Scientist: This site on a class 3 adenylate cyclase from Variovorax mixes charged side chains with an exposed loop rich in backbone polar groups. How does a nanobody grip a surface that water already suits so well?

The target is: MADSSNFPDVLFFIPDIGGFTKFISETEITHSQHIIRELLELLVDSNEIGLEVSEFEGDAVLFFCTTPPTLEELLGQAKKMFLNFHLHLKEKEKGRMCQCGACARMHQLTLKFIAHSGPASTMDIKGHSKFIGKSVIVAHRLLKNTVPAAEYLLVTQETLERLNSRQAPPISFESGSCRYDEIGEVPYRHHSMACYLDELQA

The starting nanobody is: QVQLQESGGGLVQAGGSLRLSCAASGSINSIQISGWYRQAPGKEREFVAAINSDDITSYADSVKGRFTISRDNAKNTVYLQMNSLKPEDTAVYYCAVRLEEDPRNRYWGQGTQVTVSS

Predicted structure:
């Protein structure tokens, strides 16, 4: 790994749609592509804290920023995206005209959020700025983890140390960690998002 | 509906080993994550170990290096190998799973007693 000690810290923030592969495999291709595109676009449109899009990665968006938010701001952003995501699915379900696998499984789509900060560098590849280095690799490895909830905000310990916040995370942020080959132990906190679904029933 | 059945508990001397099994049955398409939890008398239920569908694992600090979680996808079964057992490992051990097709529910077993004598 190249020495990244001189690189600025970057927050990577990855909303990731769960159940996407199965959703595509069980649906008419045109219908599923419209639904997924709409979901990715609403994630981008829900951005309120100055995140920038680095890449669209199938069922995820790699956001980044170099100005650290507070934990409260980051959670608020995740909550906004989460509520808009599920509101859209609820409205799509009410208006569906099709009994295909997509329509039957829309409620199984989930949304989770990974936040990891660390030193990172960019390079231009044919006019596209692309992040390289350990920090972006760690952010992507964390998409596979053992958090027991299906929908959550995961914030690494390295991120908590870099956020514009002086307070310990609320008790609702439970401790966890995963070990990844060639990276080692990655400690984090995770906060279940399921409780916010009640806000959609108003 | 989904049912979980733990087995393999019992009485063992300190330093000994046990292997717990948790077999899932019923209407199951895909298990996304499986875990083991334990509850000693008068204490809250606590996390022990988890494994996901990509075989990524995690462990509570108190059991790292002594316990190993594994799974057999074909049998919808998760295992907990418990080595170097200590009296403080005495608890009822529960398995829990989350299914891909029902992501907002976690299914729990009835529990199996593990007693480690000194």

Colleague: Structures and outcomes here are all computed, with no affinity measured. Numbering is sequential along each chain rather than by an antibody scheme. Initially, the binder's I33 and CDR2 gather around target T146, while CDR3 reaches target K22, H86 and E151. Each design is compared with the incumbent, the best so far.

Scientist: Would I28T/D54E be expected to hurt binding?

Colleague: Yes, it's predicted to hurt. Position 28, in CDR1, makes no lasting contact either way. In CDR2, D54 forms a salt bridge with target K144, which the longer glutamate only grazes. Binder R104 also loses its hydrogen bond to the target's H107 backbone. Neither mutation can be blamed individually.

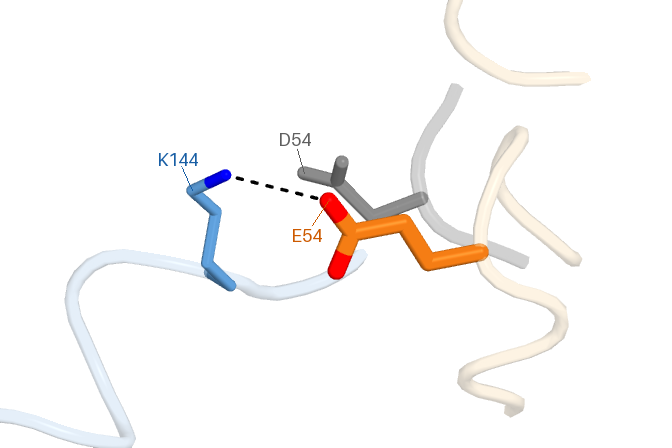
D54E beside target K144, with the old side chain gray, the new one orange and target residues blue. These views use one predicted model apiece and draw its polar contacts as dashes; the discussion ignores those that don't recur across predictions.

Scientist: Is S58D, in CDR2, predicted to be harmful or helpful?

Colleague: Harmful, apparently. Serine rests against target T146 and hydrogen-bonds to it, whereas aspartate bonds to the target's S177 backbone. The charged group may be costly to strip of water here.

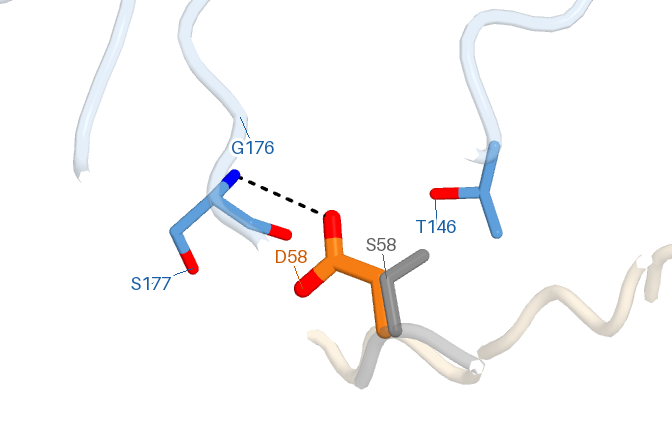
S58D with target T146, G176 and S177.

Scientist: Is the D54Q variant modelled as a poorer binder than the incumbent?

Colleague: Yes, a poorer one in the prediction. Glutamine still lies against target K144 but, being neutral, forms no salt bridge. That suggests the charge pairing is useful in this design.

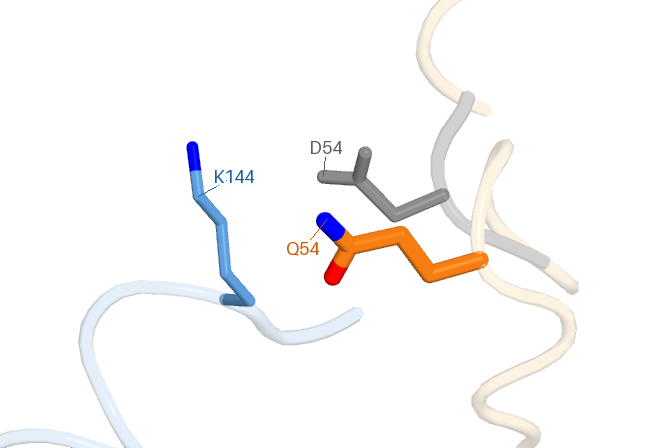
D54Q next to target K144.

Scientist: Is R104I, in CDR3, predicted to be worse at binding?

Colleague: Yes, predicted to be far worse. Arginine forms a salt bridge with target E151 and hydrogen bonds with target H86 and the H107 backbone. Isoleucine can do none of this and simply leans on target Q108. Binder R98 and P103 lose contacts too, so R104 probably anchors the loop.

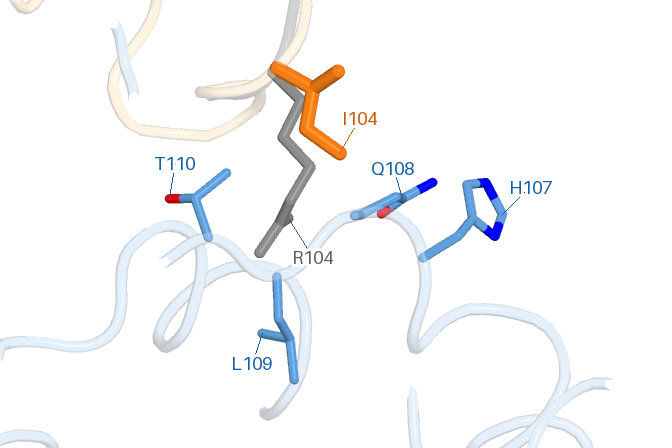
R104I near target H107, Q108, L109 and T110, with the old binder superimposed on the new pose.

Scientist: Tighter or looser predicted binding after N52T?

Colleague: Neither, really. This CDR2 asparagine hydrogen-bonds to the target's N145 backbone, while threonine sits against target T146. One contact may compensate for the other. The starting design remains the incumbent.

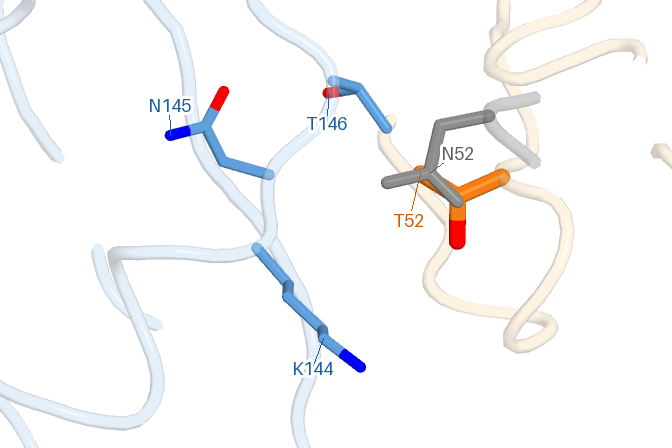
N52T with target K144, N145 and T146.

Scientist: Would E100Y/E101Y hurt how the binder sticks in the prediction?

Colleague: Yes, it's predicted to hurt badly. In CDR3, E100 lies against target K22, and the backbone of E101 bonds to target Q108. The variant has no reliable placement, so its contacts are unknown. Added bulk or lost charge could be responsible, at either position.

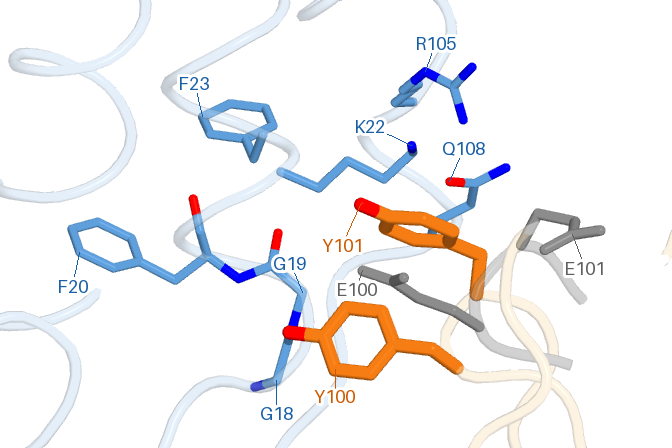
E100Y/E101Y superimposed on the earlier design's pose, near target G19, K22 and Q108.

Scientist: Does S58G look harmful or helpful?

Colleague: Neither, in the prediction, and it isn't kept. Glycine gives up the contacts with target T146 and just brushes target S177, C178 and E185. Binder P103 and R104 each shed a contact too. Serine's hydrogen bond thus seems dispensable, so aspartate's problem is more likely what it adds.

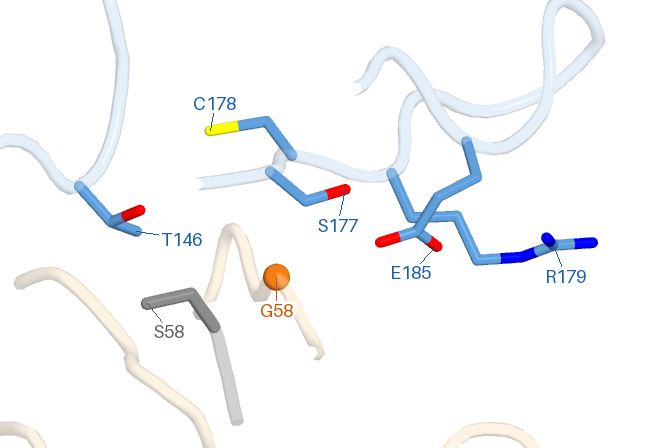
S58G among target T146, S177, C178, R179 and E185.

Scientist: Is N29Q/R98Q predicted to be a poorer binder than the incumbent?

Colleague: No, it is modelled as a better one, and becomes the incumbent. In CDR1, N29 hardly reaches target K22, but the longer glutamine hydrogen-bonds to it. In CDR3, R98 bonds to the target's P148 backbone and lies along A149 and A150, whereas Q98 only skims that stretch. The gain belongs to the pair, since neither mutation appears alone.

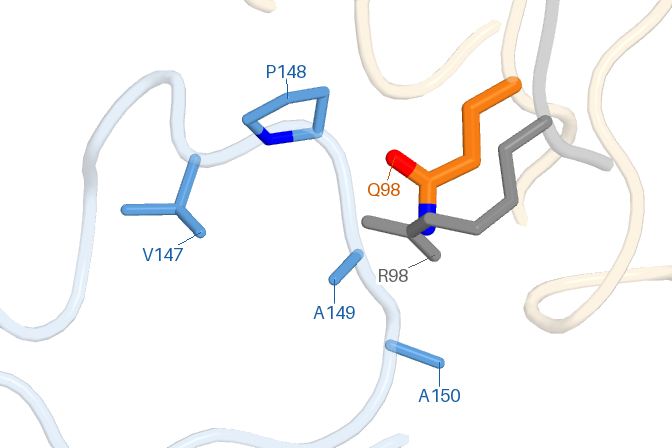
R98Q beside target V147, P148, A149 and A150.

Scientist: Is I51L/D54T expected to be worse at binding?

Colleague: Yes, worse by prediction. Either CDR2 residue at 51 makes only a glancing contact with target T146. D54 is only loosely in touch with target K144 in this incumbent, and threonine loses even that. Such faint changes don't explain the result well.

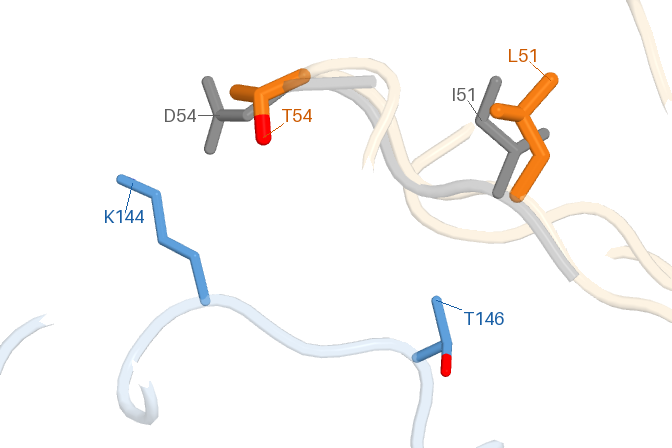
I51L/D54T with target K144 and T146.

Scientist: Tighter or looser in the model after A50V?

Colleague: Much looser, as computed. Both side chains at this CDR2 position press against target T146. With valine, binder I56 also meets T146, and binder S58 loses its hydrogen bond there. Since that bond seems dispensable, the likelier cause is a branched side chain crowding a snug spot.

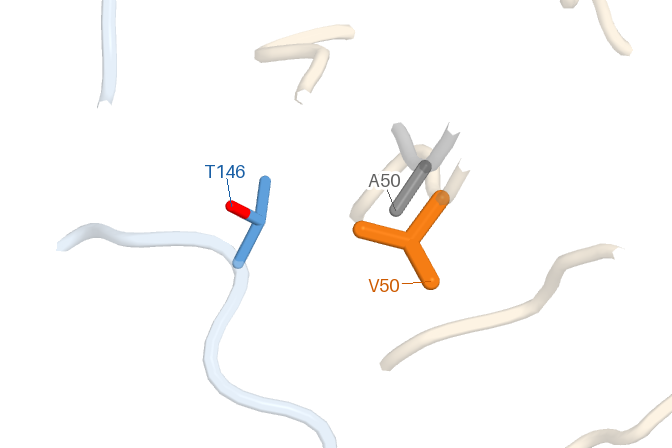
A50V against target T146.

Scientist: Would R106L, in CDR3, be expected to hurt binding?

Colleague: No, it should help, actually, and it joins the incumbent. Both residues lie against target P148. Leucine plausibly suits proline's nonpolar ring without bringing a charge that needs water or a partner.

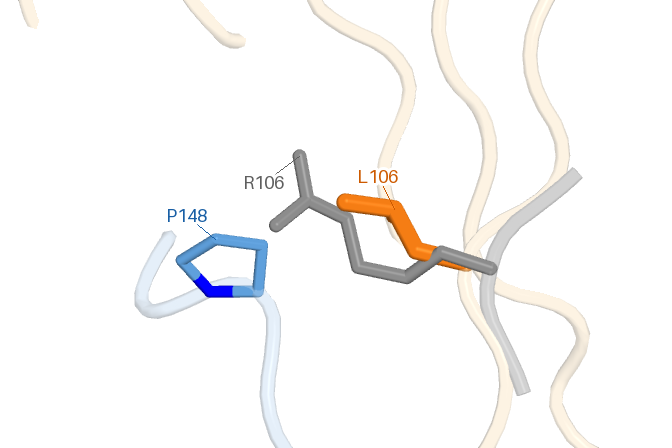
R106L beside target P148.

Scientist: Is I56A, in CDR2, harmful or helpful in the prediction?

Colleague: Helpful, apparently, so it is carried forward. Isoleucine touches target K144, C178 and Y180, and alanine keeps only Y180. But its neighbours gain: binder N52 bonds to the target's K144 backbone, D54 settles against K144, and S58 bonds to the target's S177 backbone. Less bulk seems to let the loop sit closer.

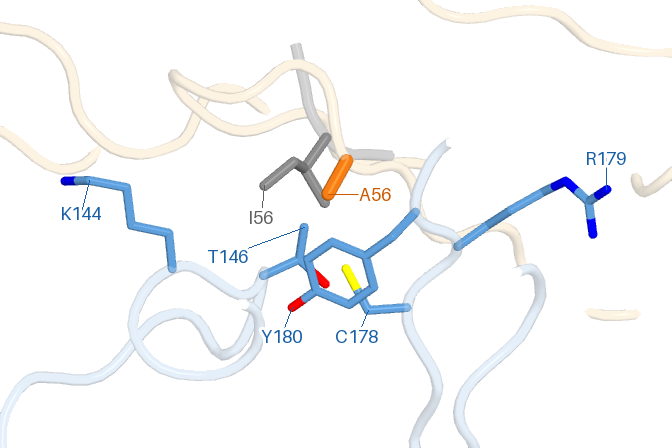
I56A with target K144, T146, C178, R179 and Y180.

Scientist: Is D54E/Q98K modelled as a poorer binder than the incumbent?

Colleague: No, it's predicted to be equivalent, and the incumbent stays. E54 keeps touching target K144 and adds a salt bridge to target R141. Q98 by now bonds to the target's A149 backbone, and K98 extends this to P148. Binder E100 pairs with target K144, while R104 loses a bond to the target's Q108 backbone. The cost of pulling charges out of water may cancel the gains.

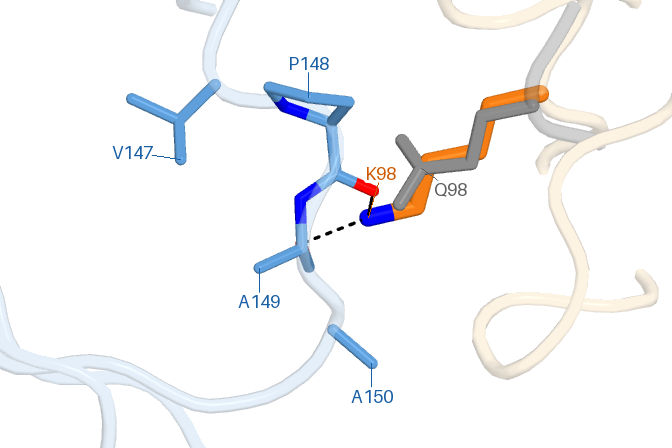
Q98K alongside target V147, P148, A149 and A150.

Scientist: Is A56S/E100A predicted to be worse at binding?

Colleague: Yes, the prediction is worse. Serine still meets target Y180, but binder N52 loses its bond to the target's K144 backbone. E100 brushes target G19 and T21, and alanine only G19. Either the added hydroxyl or the missing charge could matter.

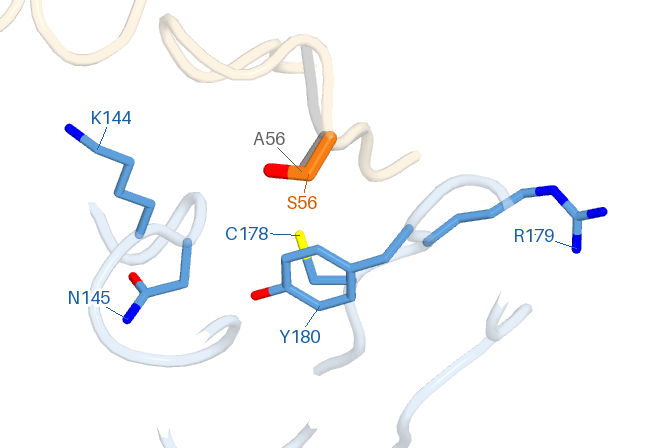
A56S with target K144, N145, C178, R179 and Y180.

Scientist: Tighter or looser predicted binding after Q29D?

Colleague: Neither, really, so Q29 stays. In this incumbent glutamine only grazes target K22, and aspartate finds no stable partner despite the lysine's opposite charge. Position 29 seems peripheral here.

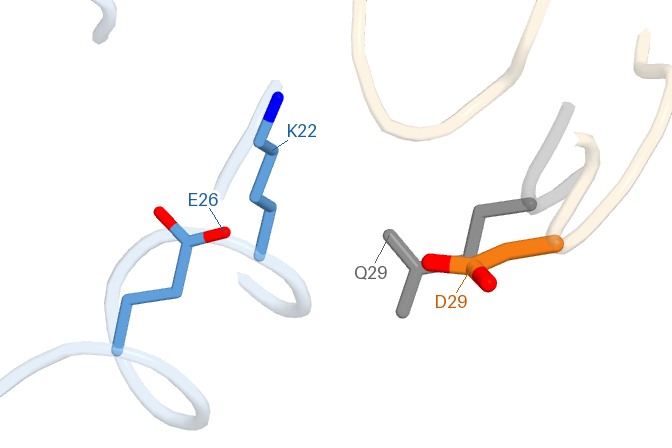
Q29D near target K22 and E26.

Scientist: Would A56V be expected to hurt the binder's hold?

Colleague: Yes, it's predicted to hurt. Valine touches target C178 as well as Y180, but binder N52, D54 and S58 lose the very contacts they gain with alanine. Like isoleucine, it probably props the loop away from the target.

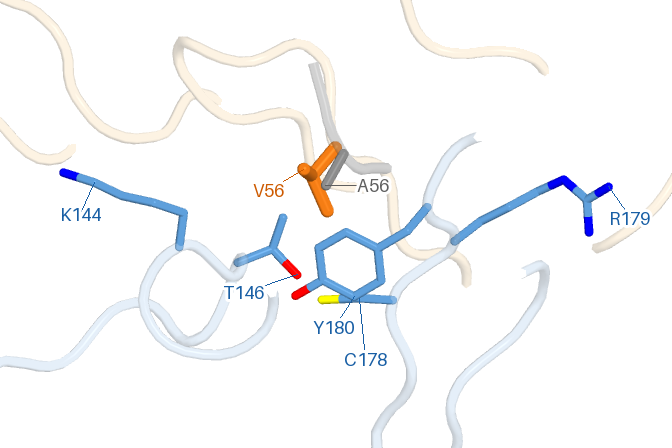
A56V with target K144, T146, C178, R179 and Y180.

Scientist: Is A50Q/D54W predicted to be harmful or helpful?

Colleague: Very harmful, apparently. Larger residues replace A50, against target T146, and D54, against target K144, and no trustworthy pose emerges. Crowding at 50 would fit the valine result, but the tryptophan may contribute too.

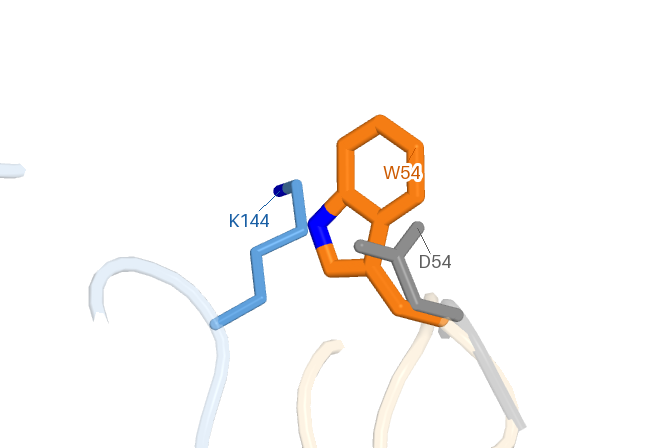
D54W near target K144, with the variant superimposed on the earlier design's pose.

Scientist: Is D54E/R104W modelled as a poorer binder than the incumbent?

Colleague: Yes, a poorer one by prediction. Either acid at 54 rests against target K144. R104 bonds to the target's Q108 and L109 backbone and pairs with E151. Tryptophan covers target T110, A150 and E151 but loses those polar links. That is the likelier cause, given R104I, though this design doesn't isolate it.

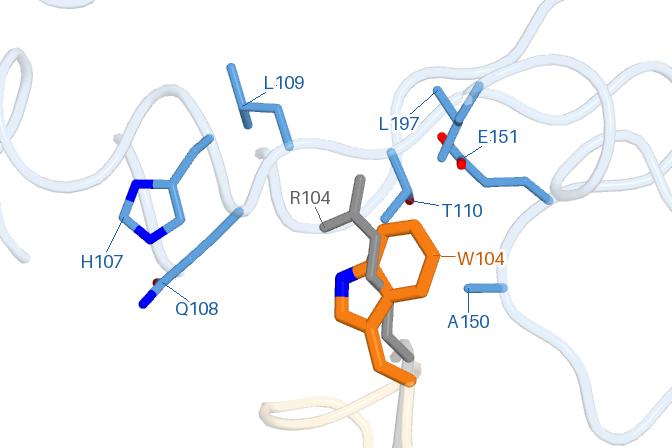
R104W among target H107, Q108, L109, T110, A150, E151 and L197.

Scientist: Which design comes out best overall?

Colleague: The one carrying N29Q/I56A/R98Q/R106L. It has a confidently modelled interface and is predicted to bind far better than the start.

Its sequence is: QVQLQESGGGLVQAGGSLRLSCAASGSIQSIQISGWYRQAPGKEREFVAAINSDDATSYADSVKGRFTISRDNAKNTVYLQMNSLKPEDTAVYYCAVQLEEDPRNLYWGQGTQVTVSS

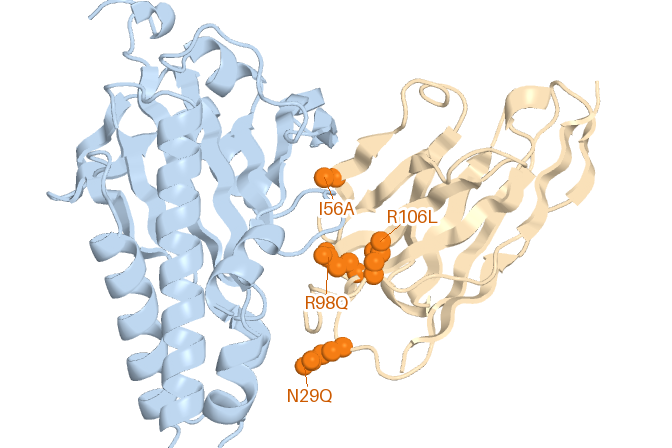
The final complex, with the target pale blue, the binder pale orange and side chains that differ from the start as orange spheres.

Scientist: So what does this target want from a binder?

Colleague: The predictions favor a close fit around the target loop from K144 to A150, with a polar anchor beside it. That anchor is arginine at binder 104, pairing with target E151 and bonding to nearby backbone. In CDR2 they favor alanine at 50, against target T146, and at 56, against target Y180, apparently leaving binder N52 and S58 room to bond to the target's backbone. Leucine at 106 suits target P148, and aspartate at 54 is the safest choice beside target K144.

Binder I33 on target T146, T57 bonding to the target's R179 backbone, and K64 pairing with target E185 also contribute contacts, though their importance is untested. Positions 29, 52 and 98 appear more forgiving.

The predictions argue against branched side chains at 50 or 56, aspartate at 58, hydrophobic replacements at 104, and tyrosines at 100 and 101 together. They favor judging a side chain by the contacts it allows its neighbours as much as by its own.